Designing a minibinder against a DUF3301 domain-containing protein

The target is a DUF3301 domain-containing protein from Xanthomonadales.

Target sequence: MPTLILLMIFGAAAFSFWSAGRAAAERAETVGRDACLKAGVQWLDQSVHAIGLKLIRHESGWLGFERTFRFDYSIDGEDRHVGRLILRGERLIAFSGPVTRAPTQLH

Starting binder sequence: SLMEEFRETYEIVYEMVLNGTKDAPRLLSFLRRLQSLLEEMLEEEEGKDPEAVMFIRIMQSTVKFLINQVIEENQ

This is the structural model for those sequences.
Amino acid sequence: MPTLILLMIFGAAAFSFWSAGRAAAERAETVGRDACLKAGVQWLDQSVHAIGLKLIRHESGWLGFERTFRFDYSIDGEDRHVGRLILRGERLIAFSGPVTRAPTQLH
Amino acid sequence: SLMEEFRETYEIVYEMVLNGTKDAPRLLSFLRRLQSLLEEMLEEEEGKDPEAVMFIRIMQSTVKFLINQVIEENQ
Repeated sequence: MPTLILLMIFGAAAFSFWSAGRAAAERAETVGRDACLKAGVQWLDQSVHAIGLKLIRHESGWLGFERTFRFDYSIDGEDRHVGRLILRGERLIAFSGPVTRAPTQLH
Repeated sequence: SLMEEFRETYEIVYEMVLNGTKDAPRLLSFLRRLQSLLEEMLEEEEGKDPEAVMFIRIMQSTVKFLINQVIEENQ
């Protein structure tokens, strides 16, 4: 039984890390896509890229992750600009990109 | 929703293992359910996200090892 419990704990940790990362990436993709649509710019590559991971302490005392994502967009089809999002868990806390709404929604 | 179904099933298996279940057939049925869910998740991610595929394969190996351990302990 100790071997099974250890394997289950290992599996739970691996799954939790992967699951949280995927949820954050999906949220970031939704935010980036919506921002590009509202700004009338072209979202390039159809994805976000994780470029930063930061361990933080929540106000409740628990540890969590703050993730930074980048996406690329084009205004006229011949340029390339970089947008960034910072998520604390799945909550957007910062946004830099082609947008009119993100600064009023953050923190 | 495959990830949420996986998590729920995984919790059931963990509780059974923690409580020292004697019902090996039932434990194996839940473990095989986890295996099936991982195969479905792999089909969704194959060719798209190589990091996701890597994590799914790690989970597949873990579940396979758990199944083998349960079988060996209940021969």

All structures and binding outcomes here are computed predictions, and none has been measured.

1. Q: What does A to Y at position 52, in the binder's third helix, do? A: The mutant scores below the starting design, which remains the running best. A52 rests against target W18, whereas the tyrosine mutant cannot be placed reliably on the target, so contacts do not reveal the cause.

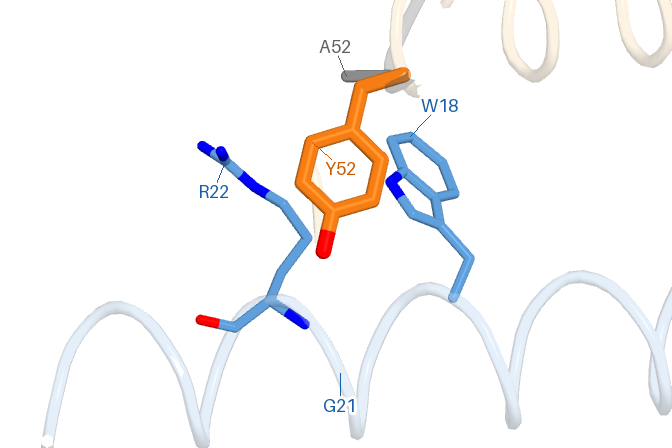
A to Y at position 52 beside target W18, G21 and R22, with the old side chain gray, the new one orange and target residues blue. Only one of the repeated predictions is pictured each time, with dashes for its possible hydrogen bonds; the discussion ignores those that don't recur across predictions.

2. Q: How does V to Q at position 13, in the first helix, fare? A: It is a predicted loss. V13 touches target M8, and the mutant's binding mode is uncertain. A polar amide may be a poor partner for that greasy methionine.

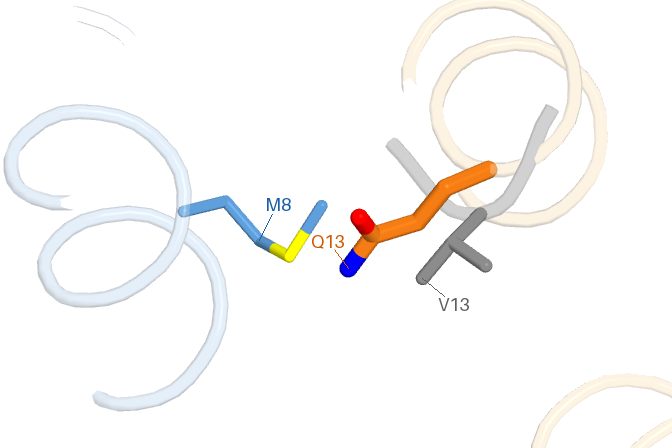
V to Q at position 13 near target M8, overlaid on the earlier pose.

3. Q: What follows from Y to L at position 10, in the first helix? A: This mutant scores below the running best. Y10 lies against target M8, G11 and A12 and hydrogen-bonds to the backbone of M8 and A12. Leucine's side chain cannot make such bonds, which may be why no dependable complex emerges.

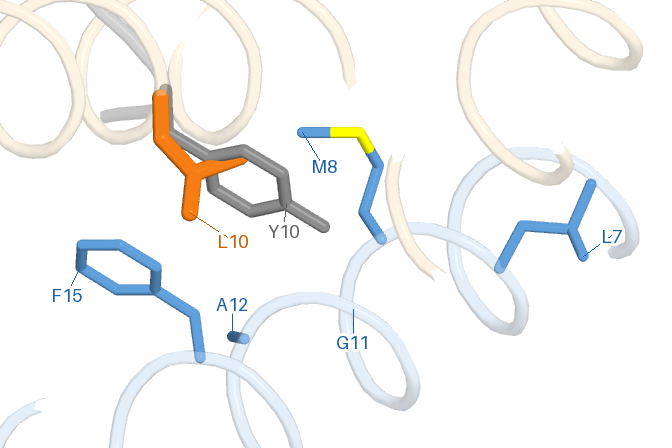
Y to L at position 10 near target M8, G11 and A12, overlaid on the earlier pose.

4. Q: What about R to Y at position 7, in the same helix? A: The result is a predicted loss. R7 leans on target F15. Tyrosine could in principle pair with that ring, but the mutant has no trustworthy placement, leaving the reason open.

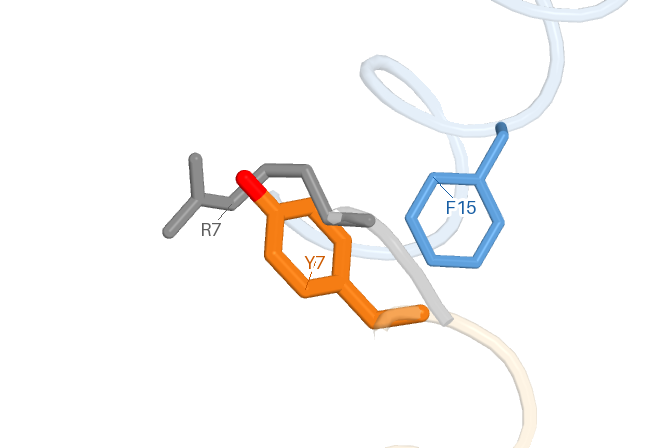
R to Y at position 7 beside target F15.

5. Q: How do R to H at position 7, A to G at position 52 and F to W at position 65 fare together? A: They score below the running best. The original residues meet target F15, W18 and L7, respectively. With the mutant's fit unresolved, no single substitution can be blamed.

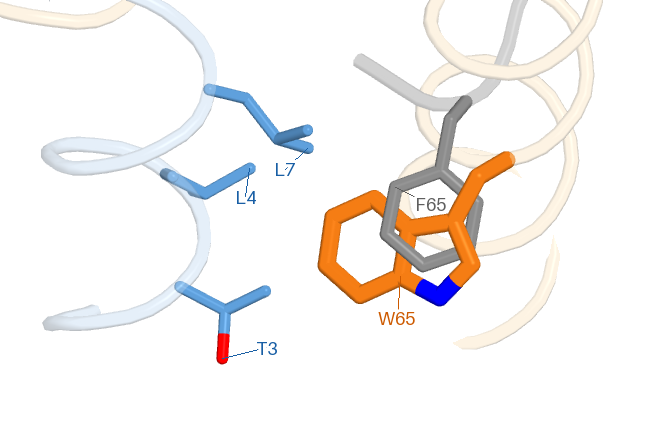
F to W at position 65 beside target T3, L4 and L7.

6. Q: What comes of F to Y at position 6, F to L at position 55 and F to W at position 65? A: The combination brings a predicted loss. F6 contacts target F15, F55 contacts target F17 and W18, and F65 contacts target L7; their replacements' contacts are uncertain. This mutant shares W65 with the previous one, but neither isolates it.

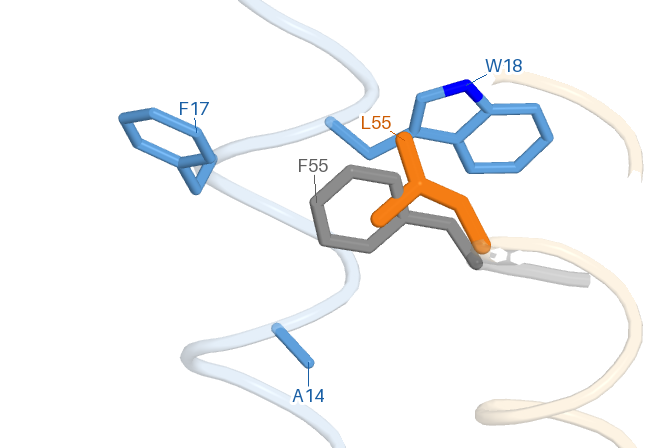
F to L at position 55 near target A14, F17 and W18, overlaid on the earlier pose.

7. Q: What does L to M at position 66, in the third helix, do? A: It gives a predicted gain and becomes the running best. Like leucine, M66 nestles against target L4, L7 and M8. Nearby, binder Q69 gains contact with target T3, and binder E73 hydrogen-bonds to the backbone of target M1. The flexible, unbranched methionine may let this end of the helix settle more closely.

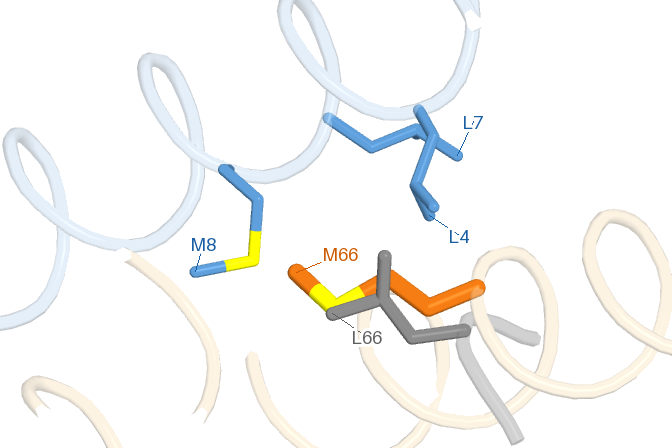
L to M at position 66 beside target L4, L7 and M8.

8. Q: How does T to W at position 62, in the third helix, fare? A: It scores far below the running best. T62 only grazes target L7, F10 and G11, and the mutant finds no convincing fit. The space there is probably too tight for tryptophan.

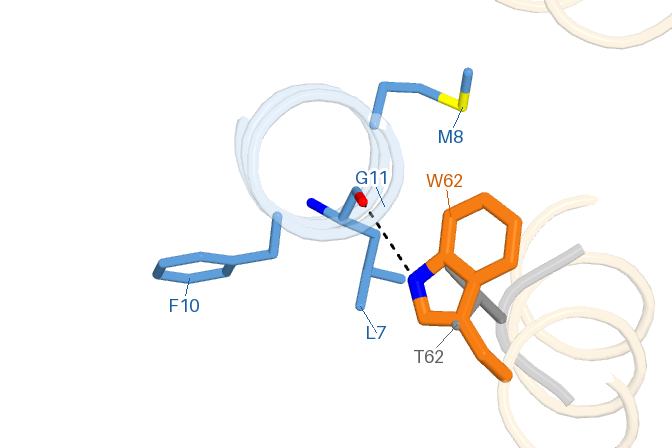
T to W at position 62 beside target L7, M8, F10 and G11.

9. Q: What follows from F to E at position 55, in the same helix? A: The predicted loss is large. F55 sits against target F17 and W18, while the mutant's placement is unreliable. Burying a negative charge beside those aromatic rings is likely costly.

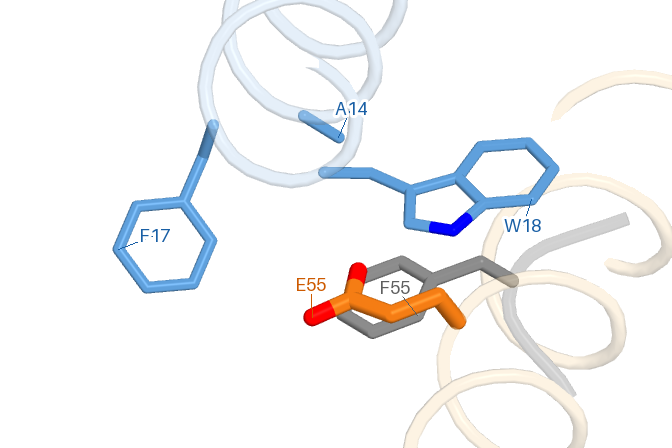
F to E at position 55 beside target A14, F17 and W18.

10. Q: What about Y to R at position 14, D to Q at loop position 49 and A to W at position 52? A: This mutant scores above the running best, and all three substitutions carry forward. R14 keeps tyrosine's contact with target M8. D49, initially salt-bridged to target R22, has no steady partner by now, whereas Q49 hydrogen-bonds to the backbone of target V48. W52 retains target W18 and reaches G21 and R22. Binder L18, L38 and M59 also pick up target M8, W18 and A14, respectively. The wider coverage plausibly helps, though the credit cannot be divided. Since tryptophan fits here, bulk alone seems unlikely to explain the earlier loss with Y52.

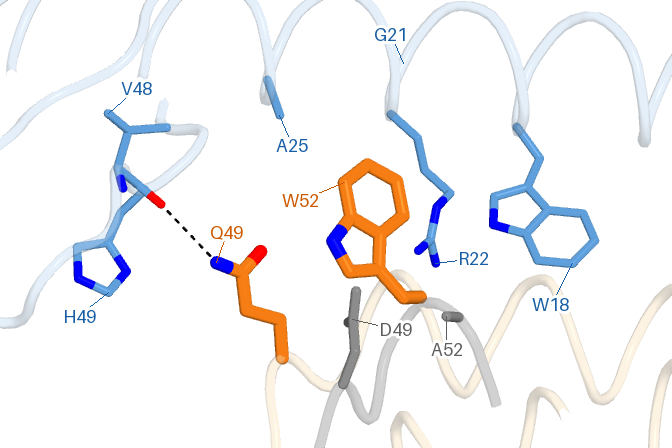
A to W at position 52 and D to Q at position 49 beside target W18, G21, R22 and V48.

11. Q: What does M to L at position 66 do in this setting? A: The reversal is a predicted loss, so M66 stays. Leucine keeps target L7 and M8 but lets go of L4, and binder V13 replaces binder L18 against target M8. Methionine comes out ahead in both settings, perhaps through its flexibility and reach.

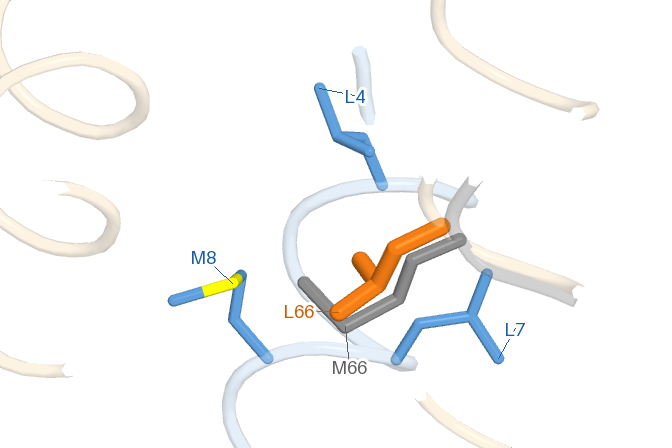
M to L at position 66 beside target L4, L7 and M8.

12. Q: How do L to Y at position 38, V to I at position 70 and E to P at position 73 fare? A: Together they score far below the running best. L38, in the second helix, touches target W18; in the third, V70 touches target L4 and E73 bonds to the backbone of target M1. The mutant yields no credible complex. Proline may distort the helix, or tyrosine may crowd target W18, but neither is tested alone.

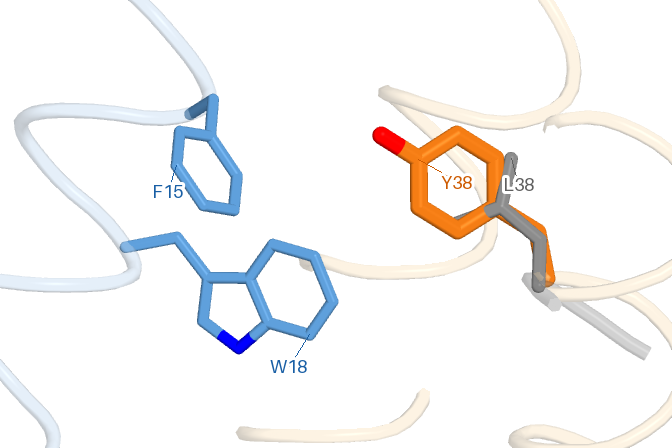
L to Y at position 38 near target F15 and W18, overlaid on the earlier pose.

13. Q: What comes of R to M at position 7? A: A large predicted loss follows. In the running best, R7 both lies against target F15 and hydrogen-bonds to target S19. The mutant's contacts are uncertain, but with tyrosine also losing here, arginine's combination of a long stem and a charged tip may matter.

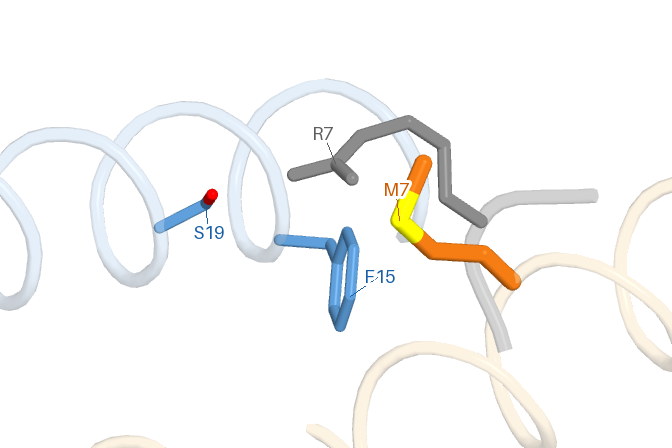
R to M at position 7 beside target F15 and S19.

14. Q: How does F to I at position 55 fare? A: It scores above the running best and takes its place. I55 keeps target W18 and gives up F17. Meanwhile, binder Q49 gains a hydrogen bond to target R22, and binder E51 both touches and hydrogen-bonds to target H49. A smaller, still hydrophobic side chain may let these polar neighbours approach. Leucine's earlier loss came with other substitutions, so it offers no clean comparison.

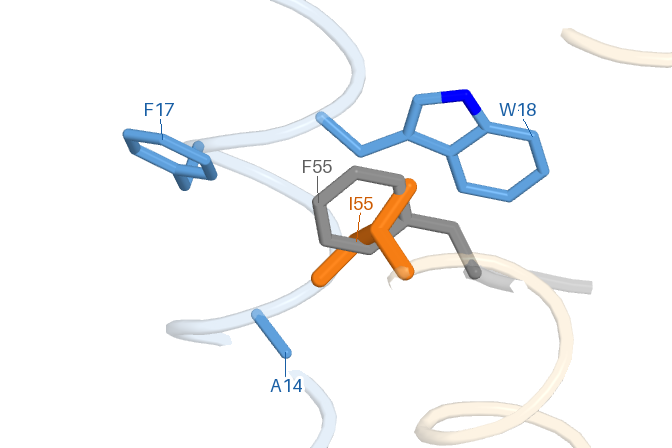
F to I at position 55 beside target A14, F17 and W18.

15. Q: What about Y to L at position 10, E to R at position 45 and E to Q at position 51? A: The mutant scores far below the running best. Y10 bonds to the target backbone, E45 in the second helix forms a salt bridge with target R22, and E51 bonds to target H49 and the backbone of A50. No reliable arrangement emerges for the replacements. L10 already loses alone, and R45 may add repulsion from target R22.

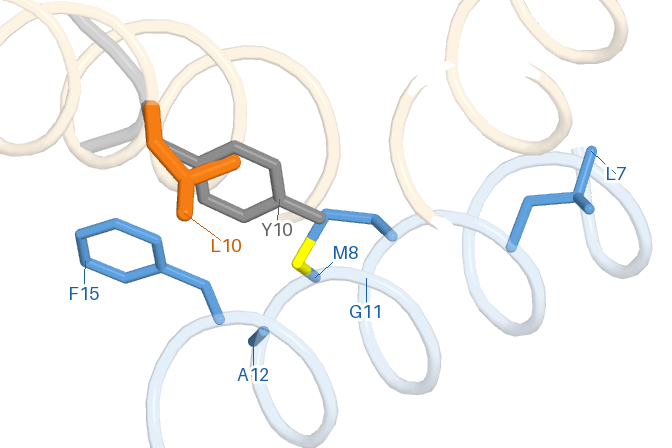
Y to L at position 10 near target M8, G11 and A12, overlaid on the earlier pose.

16. Q: What follows from M to Y at position 3, R to W at position 7 and Y to I at position 10? A: These first-helix substitutions bring a large predicted loss. M3 fits against target F15, W18, S19 and R22, R7 meets target F15, and Y10 bonds to the backbone of target M8 and A12. The mutant's binding mode is unresolved. Crowding and the missing Y10 hydroxyl are plausible causes that cannot be separated.

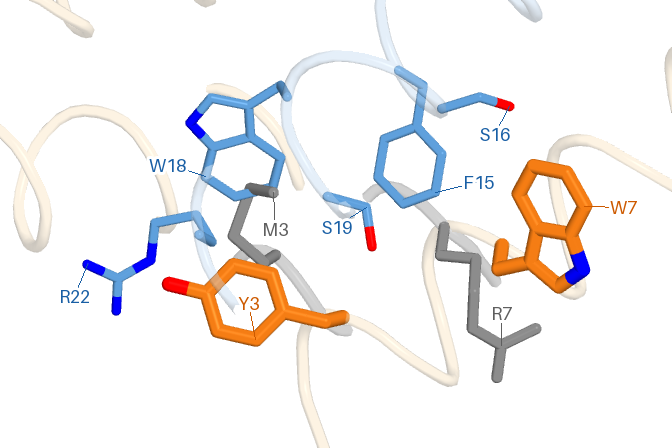
M to Y at position 3 and R to W at position 7 beside target F15, W18, S19 and R22.

The best design overall is mutant 14, which scores far above the start and has a confidently predicted interface. It carries R14, Q49, W52, I55 and M66.

Final binder sequence: SLMEEFRETYEIVREMVLNGTKDAPRLLSFLRRLQSLLEEMLEEEEGKQPEWVMIIRIMQSTVKFMINQVIEENQ

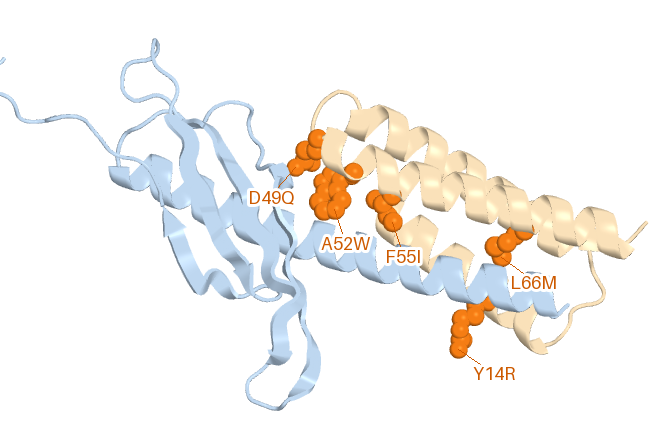
The final complex, with the target pale blue, the binder pale orange and side chains that differ from the start as orange spheres.

The predictions favor a binder that covers the target's hydrophobic helix and adds polar bonds at the edges. Around target L4, L7 and M8, they favor flexible methionine at binder position 66, supported by nonpolar V13, V17, F65 and V70. Binder Y10 supplies a ring and a backbone-bonding hydroxyl, while M3, F6 and R7 surround target F15. Target W18 is enclosed by hydrophobic binder residues including L38, M41, I56, M59 and a compact isoleucine at 55. Large W52 and polar Q49 are favored as a set with R14, and acidic E45 and E51 pair with target R22 and H49.

The predictions disfavor tryptophan at 62, glutamate at 55, glutamine at 13, tyrosine alone at 52, and every tested mutant that replaces binder R7 or Y10.